Editing an antibody against Vibrio parahaemolyticus VPA0021

The target is the HTH LytTR-type domain of VPA0021, an uncharacterized response regulatory protein from Vibrio parahaemolyticus.

Target sequence: IKATQGDDIHLIATSDVLYFKAEEKYVSVYAQQGKGEVQEYLIRTSLKELIGQLNPEQFWQVHRSSVVQVSKISKVNKDFAGRMFVYVGETKLPVSRASQSLFKGM

Starting antibody Fv, numbered sequentially along each chain: VH: QVQLVQSGAEVKKPGASVKVSCKGSGYIFTSSYIHWVRQAPGQRLEWIGEIKTNYRTTKYNQKFKGRVTLTVDISASTAYMELSSLRSEDTAVYYCARQKVYVNDKRLDIWGQGTLVTVSS VL: DVVMTQSPLSLPVTPGEPASISCRSSQSLENDEFLYLLNWYLQKPGQSPQLLIYGADTRASGVPDRFSGSGSGTDFTLKISRVEAEDVGVYYCMQSLHLPYTFGQGTKVEIK

The two are predicted to dock like this:
Amino acid sequence: IKATQGDDIHLIATSDVLYFKAEEKYVSVYAQQGKGEVQEYLIRTSLKELIGQLNPEQFWQVHRSSVVQVSKISKVNKDFAGRMFVYVGETKLPVSRASQSLFKGM
Amino acid sequence: QVQLVQSGAEVKKPGASVKVSCKGSGYIFTSSYIHWVRQAPGQRLEWIGEIKTNYRTTKYNQKFKGRVTLTVDISASTAYMELSSLRSEDTAVYYCARQKVYVNDKRLDIWGQGTLVTVSS
Amino acid sequence: DVVMTQSPLSLPVTPGEPASISCRSSQSLENDEFLYLLNWYLQKPGQSPQLLIYGADTRASGVPDRFSGSGSGTDFTLKISRVEAEDVGVYYCMQSLHLPYTFGQGTKVEIK
């Protein structure tokens, strides 16, 4: 995946990605190489276009604005109200009601 | 270790400008927001604005818009806050603080030591 | 602006006793991801603020478990189960949902 950080273009291995987050004008790529810090890279595209380029077995859209790498999820839970969350690194991400079926049988 | 180090205290006259620097070390500067917060004597903390270092996008407290400019120098890992048209009520300690970009609760986990700006005639 | 109201503003405590600080907001602090954008900071005498609690209820790294946060919507509470001498300072709640982000007045905790 080609993405930018500052003025540089980087090639980001999809295996290093924790999750993607849609912003107003770009998609943020949060990636971690080995035990390094989580870094942000930018792709000027839509999340819809990006999802079409990803392996759907490895990357799930859990929210209209968030696509996670399934192998990087450390925890999934629900609160009393039935709201579902996935945990990726230090981040707690909501799972839309439409997407909760992705985790059925877990 | 992760730290933010700010420039030293400043004394300014009304109408002048001040530019405070905030140098980050021990972490990846481009994966953060830098927030600016001030504290006037005897007053509560007051949020001035934020800058996303990787994209240089800013949000400002409208109270200060038109007088404050937030910038970054990525190669120096340094954020700057410039406040113009200074008044005596701008006398305060100015802090920078880091938010990691990949967290979603906007926590400010590292703070600079503060920079006293005194505005007097 | 969202008004953040802390109570009490001054809190003298005997060491070893509990302390409780209230923070109320003029608007709900729940975002569209079901997170409460309410964080607590401690400013010890002569120091910069430091993060204690984020997301209303989660302790920051290195914060002792005698500190706890709770609340929802517009009403939030910080509790210290047994106050120690090192806990003195001014405690601030901060909302980061509605621009501009705003702080409470602060609660000064001191040993009596």
């Amino acid at each position: 995946i080609k993405a930018t950080q500052g003025d540089d273009i980087h090639l980001i291995a999809t295996s290093d990605v924790l999750y993607f987050k849609a912003e107003e004008k770009y998609v943020s790529v949060y990636a971690q190489q080995g035990k390094g810090e989580v870094q942000e890279y930018l792709i000027r595209t839509s999340l819809k276009e990006l999802i079409g380029q990803l392996n759907p077995e490895q990357f799930w859209q859990v929210h209209r604005s968030s696509v996670v790498q399934v192998s990087k999820i450390s925890k999934v839970n629900k609160d009393f109200a039935g709201r579902m969350f996935v945990y990726v690194g230090e981040t707690k991400l909501p799972v839309s009601r439409a997407s909760q079926s992705l985790f059925k049988g877990m | 270790q992760v730290q933010l180090v700010q420039s030293g205290a400043e004394v300014k006259k009304p109408g002048a400008s001040v530019k405070v620097s905030c140098k980050g070390s021990g972490y990846i500067f481009t994966s953060s927001y830098i927030h600016w917060v001030r504290q006037a004597p005897g007053q509560r903390l007051e949020w001035i604005g934020e800058i996303k270092t990787n994209y240089r996008t800013t949000k400002y407290n409208q109270k200060f818009k038109g007088r404050v400019t937030l910038t970054v120098d990525i190669s120096a890992s340094t954020a700057y806050m410039e406040l113009s048209s200074l008044r005596s009520e701008d006398t305060a300690v100015y802090y920078c603080a880091r938010q990691k970009v990949y967290v979603n609760d906007k926590r400010l986990d590292i703070w600079g030591q503060g920079t006293l700006v005194t505005v007097s005639s | 602006d969202v008004v953040m109201t802390q109570s009490p503003l001054s809190l003298p405590v005997t060491p070893g006793e509990p302390a409780s600080i209230s923070c109320r907001s003029s608007q709900s602090l729940e975002n569209d991801e079901f997170l409460y954008l309410l964080n607590w900071y401690l400013q010890k005498p002569g120091q910069s603020p430091q993060l204690l609690i984020y997301g209303a209820d989660t302790r920051a790294s290195g914060v002792p478990d005698r500190f706890s946060g709770s609340g929802s919507g517009t009403d939030f509470t910080l509790k210290i189960s047994r106050v120690e001498a090192e806990d003195v300072g001014v405690y601030y709640c901060m909302q980061s949902l509605h621009l501009p982000y705003t702080f409470g007045q602060g609660t000064k905790v001191e040993i009596k």

All structures and outcomes here are computed, so each verdict reflects a predicted interface score and not a measured affinity.

The first mutant, heavy Ser31His, leaves predicted affinity about the same. Serine hydrogen-bonds to the backbone of target Glu40, whereas the larger histidine bonds to target Gln5 and rests against Gln39. The exchange appears even, and the parent sequence, the best design so far, keeps serine.

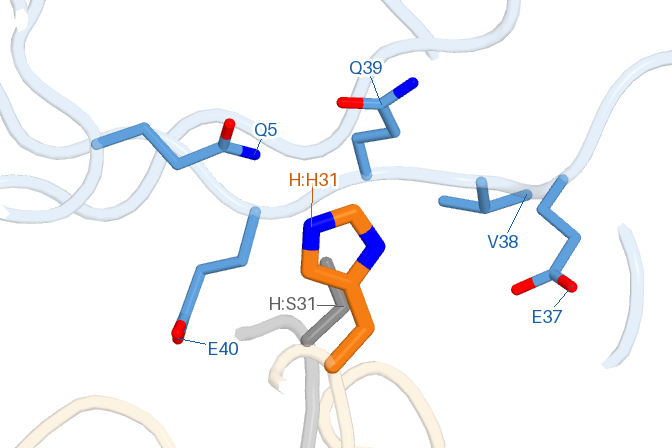
Heavy Ser31His is shown with the old side chain gray, the new one orange, and target residues, including Gln5, Gln39 and Glu40, blue. Throughout, dashed lines are the polar contacts of just the one model drawn; only those that persist from model to model count as bonds in the text.

Light Glu33Tyr + Leu35Ile is level with the parent sequence by the score. Light position 33 trades a salt bridge to target Lys21 for contact with target His63 and a hydrogen bond to Ser65. Light Ile35 only grazes target Lys92, which leucine lies against. Gains may offset losses, and neither edit is kept.

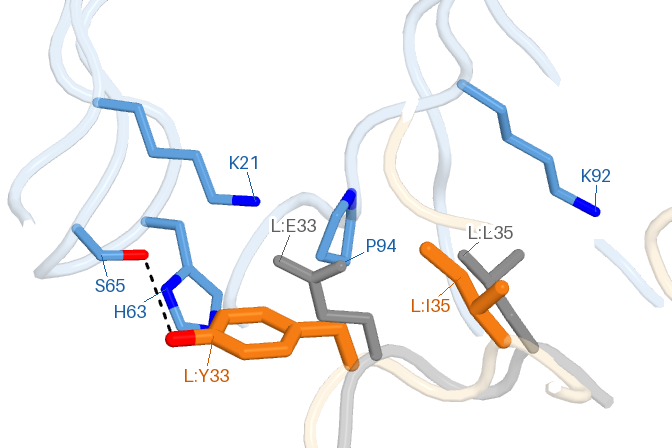
Light Glu33Tyr + Leu35Ile is shown with target Lys21, His63, Ser65, Lys92 and Pro94.

With heavy Lys52Arg, the modelled interaction is essentially unchanged. Both side chains are long and positive, and both make a salt bridge to target Glu40 and a hydrogen bond to target Tyr26. The parent sequence stays as it is.

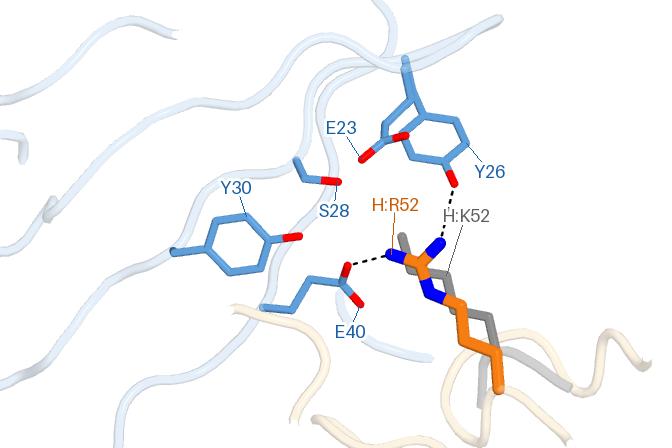
Heavy Lys52Arg is shown with target Tyr26, Tyr30 and Glu40.

Predicted affinity rises with heavy Lys52Arg + Asn54Val, which becomes the parent sequence. Arginine holds the bridge to target Glu40 but not the bond to Tyr26. Valine gives up asparagine's contact with target Gln5 and its hydrogen bond to the Gly6 backbone. Since arginine alone is neutral, valine or the pairing seems responsible. Heavy Tyr102 gains contacts with target Glu90 and Thr91, but those at the edited positions do not explain the rise.

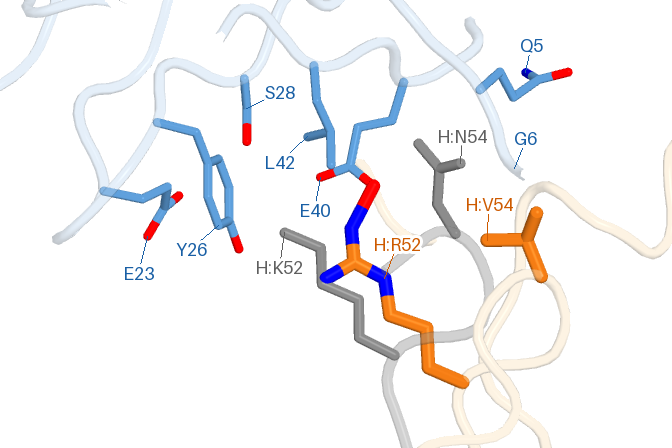
Heavy Lys52Arg + Asn54Val is shown with target Gln5, Gly6, Tyr26 and Glu40.

Heavy Asn104Thr is predicted to destabilize the complex and is dropped. Threonine preserves the hydrogen bond to the backbone of target Lys92 and adds contact with Thr91, but heavy Tyr102 loses its bond to the target Glu90 backbone. Branching close to the main chain may shift this CDR-H3 loop unfavorably.

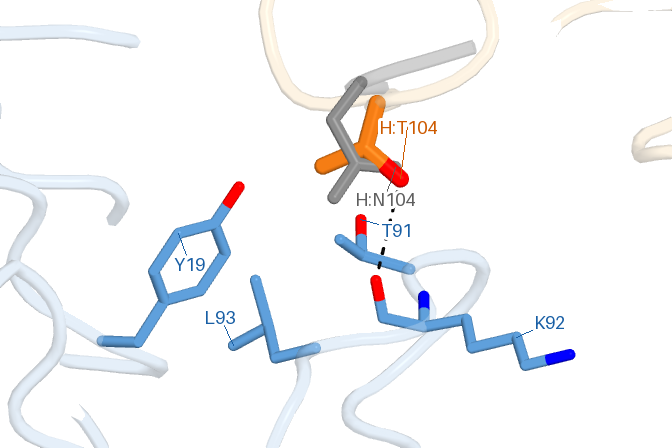
Heavy Asn104Thr is shown with target Tyr19, Thr91, Lys92 and Leu93.

For heavy Lys100Asn, predicted affinity is lower. Lysine forms a salt bridge with target Glu90, while the shorter, neutral asparagine hydrogen-bonds to target Glu37, and heavy Ile28 loses its hold on that residue. New contacts elsewhere apparently fail to compensate, so lysine stays.

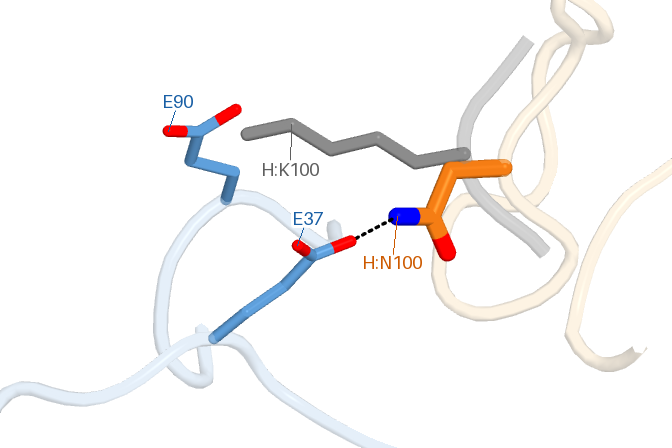
Heavy Lys100Asn is shown with target Glu37 and Glu90.

The modelled interaction gets stronger with heavy Val54Leu. In CDR-H2, valine scarcely reaches target Gly6, whereas leucine, longer by a carbon, settles against both Gln5 and Gly6. The extra reach probably gives a closer fit, and leucine joins the parent sequence.

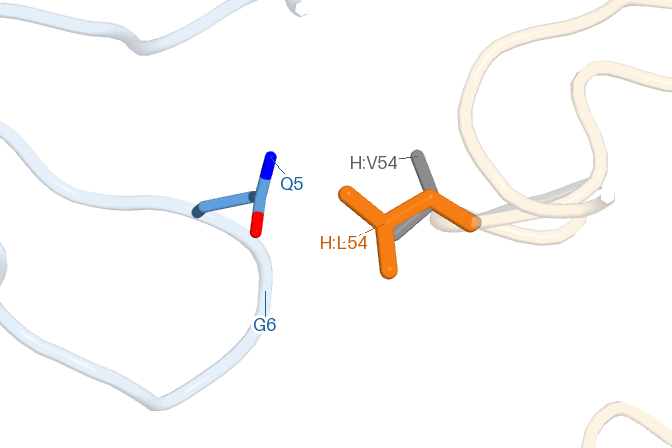
Heavy Val54Leu is shown with target Gln5 and Gly6.

Light Glu33Tyr, now on its own, is inferior by the score and is discarded. The ring lies against target His63 and Pro94, but the salt bridge to Lys21 is gone. The earlier, neutral mutant containing this edit also lacks the bridge, yet has a hydrogen bond to target Ser65 that is absent here. Some polar partner may therefore matter, although the backgrounds differ.

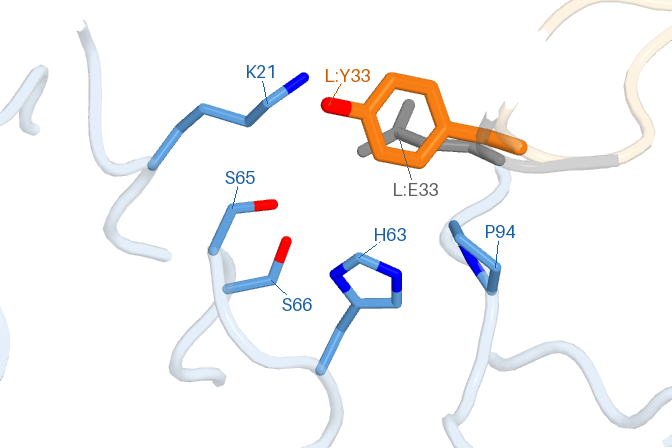
Light Glu33Tyr is shown with target Lys21, His63, Ser65 and Pro94.

Predicted affinity falls with light Leu35Val, so leucine remains. Leucine lies against target Phe85 and Lys92, while the shorter valine merely brushes Lys92 and Pro94. Lost packing is a plausible cause, though isoleucine makes similarly faint contact in the earlier neutral pair, where its companion edit may mask a cost.

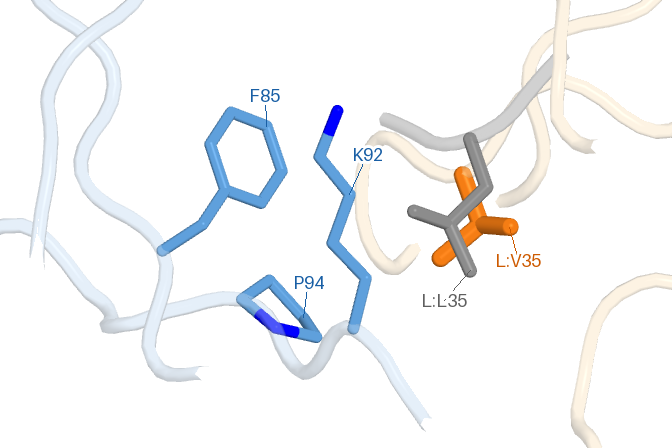
Light Leu35Val is shown with target Phe85, Lys92 and Pro94.

Heavy Tyr102Arg makes the modelled interaction weaker and is not kept. Tyrosine's backbone hydrogen-bonds to target Tyr19 and Thr91, while its side chain meets target Tyr30, Val38 and Glu90. Arginine replaces all this with a salt bridge to Glu90. Complementary charge seems to be worth less here than a well-seated loop.

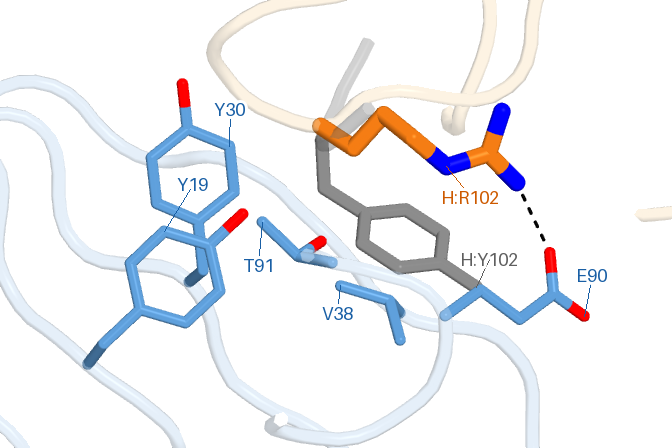
Heavy Tyr102Arg is shown with target Tyr19, Tyr30, Val38, Glu90 and Thr91.

Predicted affinity holds steady with heavy Gly26Lys. Glycine and lysine alike only skim target Glu37, and the added charge forms no salt bridge. This CDR-H1 position appears peripheral, and the parent sequence retains glycine.

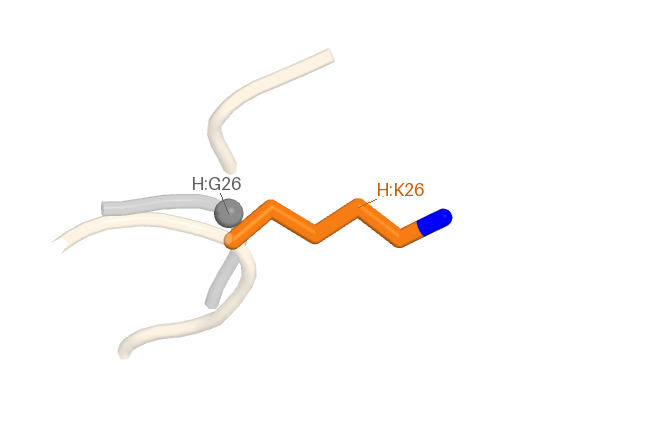
Heavy Gly26Lys is shown with no target residue near enough to draw.

Heavy Tyr102Glu is slightly superior by the score and enters the parent sequence. Unlike arginine, glutamate preserves the backbone hydrogen bonds to target Tyr19 and Thr91 and the packing against Tyr30 and Val38. It also puts a negative charge near target Glu90, which would normally be unfavorable. Heavy Lys100, now also packed against that glutamate, and heavy Arg107 may soften the repulsion. Light Glu33 gains a bond to target Ser65, but the source of the small gain is uncertain.

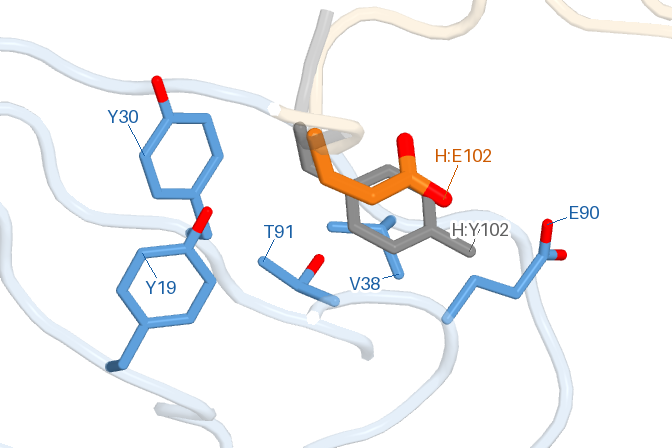
Heavy Tyr102Glu is shown with target Tyr19, Tyr30, Val38, Glu90 and Thr91.

The mutant heavy Arg52Ala + Val103Tyr has lower predicted affinity, and neither edit is carried forward. Alanine forfeits the salt bridge to target Glu40. Tyrosine, replacing a valine that hardly meets the target, touches and hydrogen-bonds to target Glu90, while heavy Glu102 loses its backbone bond to target Tyr19. The missing bridge is a reasonable suspect, but neither edit is tested alone.

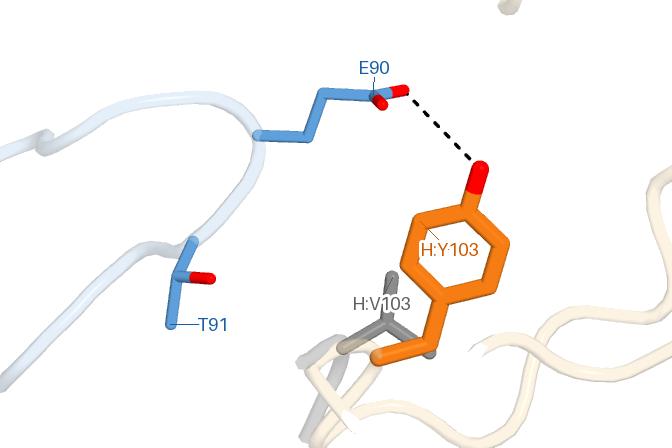
Heavy Val103Tyr is shown with target Glu90 and Thr91.

Heavy Arg107Asn is predicted to destabilize the complex greatly, so arginine stays. Arginine grips target Glu90 through a salt bridge and a hydrogen bond to its backbone, whereas asparagine makes no lasting target contact. Heavy Asp109 also ends up near target Glu90. With heavy Glu102 already there, removing the positive charge probably leaves an acidic cluster poorly balanced. Packing against target Leu42 and Phe85 is lost too.

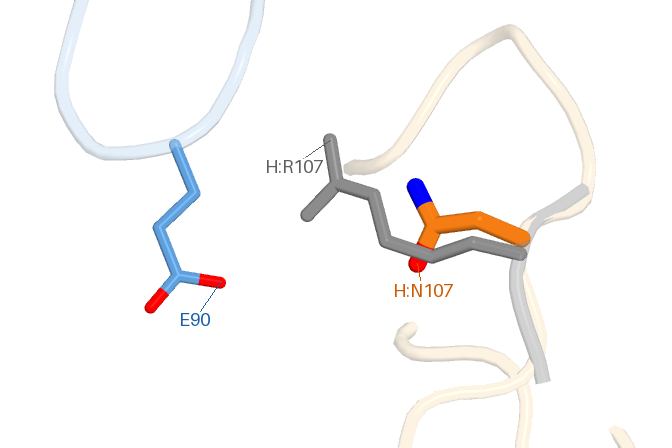
Heavy Arg107Asn is shown with target Glu90.

The best design overall carries heavy Lys52Arg + Asn54Leu + Tyr102Glu with the light chain unchanged. Its predicted affinity is far higher than that of the start, and its interface is modelled with confidence.

Final sequence: VH: QVQLVQSGAEVKKPGASVKVSCKGSGYIFTSSYIHWVRQAPGQRLEWIGEIRTLYRTTKYNQKFKGRVTLTVDISASTAYMELSSLRSEDTAVYYCARQKVEVNDKRLDIWGQGTLVTVSS VL: DVVMTQSPLSLPVTPGEPASISCRSSQSLENDEFLYLLNWYLQKPGQSPQLLIYGADTRASGVPDRFSGSGSGTDFTLKISRVEAEDVGVYYCMQSLHLPYTFGQGTKVEIK

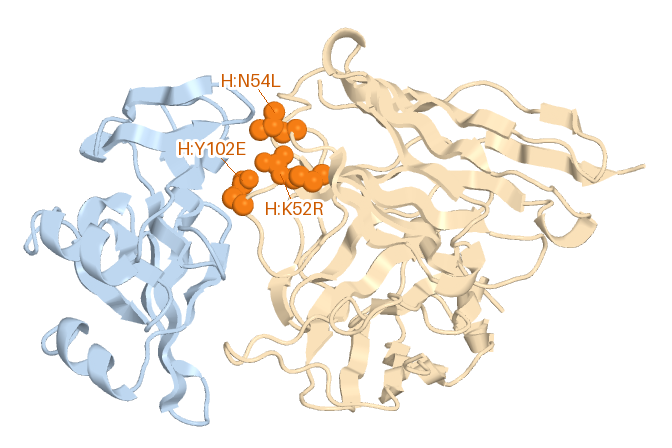
The whole final complex is shown with the target pale blue, the antibody pale orange, and side chains that differ from the start as orange spheres.

The predictions favor a binder that meets target Glu90 with long, positive side chains, namely heavy Lys100 and especially heavy Arg107. Heavy position 102 is best filled by a residue that maintains backbone bonds to target Tyr19 and Thr91 and lies against Tyr30 and Val38, as glutamate and tyrosine do. In CDR-H2, they favor leucine at heavy 54 against target Gln5 and Gly6, and probably a positive residue at heavy 52 facing target Glu40. On the light chain, they favor Glu33 opposite target Lys21, and Leu35 reaching target Phe85 and Lys92.

The predictions argue against short, neutral asparagine at heavy 100 or 107, arginine at heavy 102, threonine at heavy 104, valine at light 35, and tyrosine as a lone edit at light 33. A new contact in CDR-H3 does not appear to pay when it costs the loop its existing hydrogen bonds or salt bridges.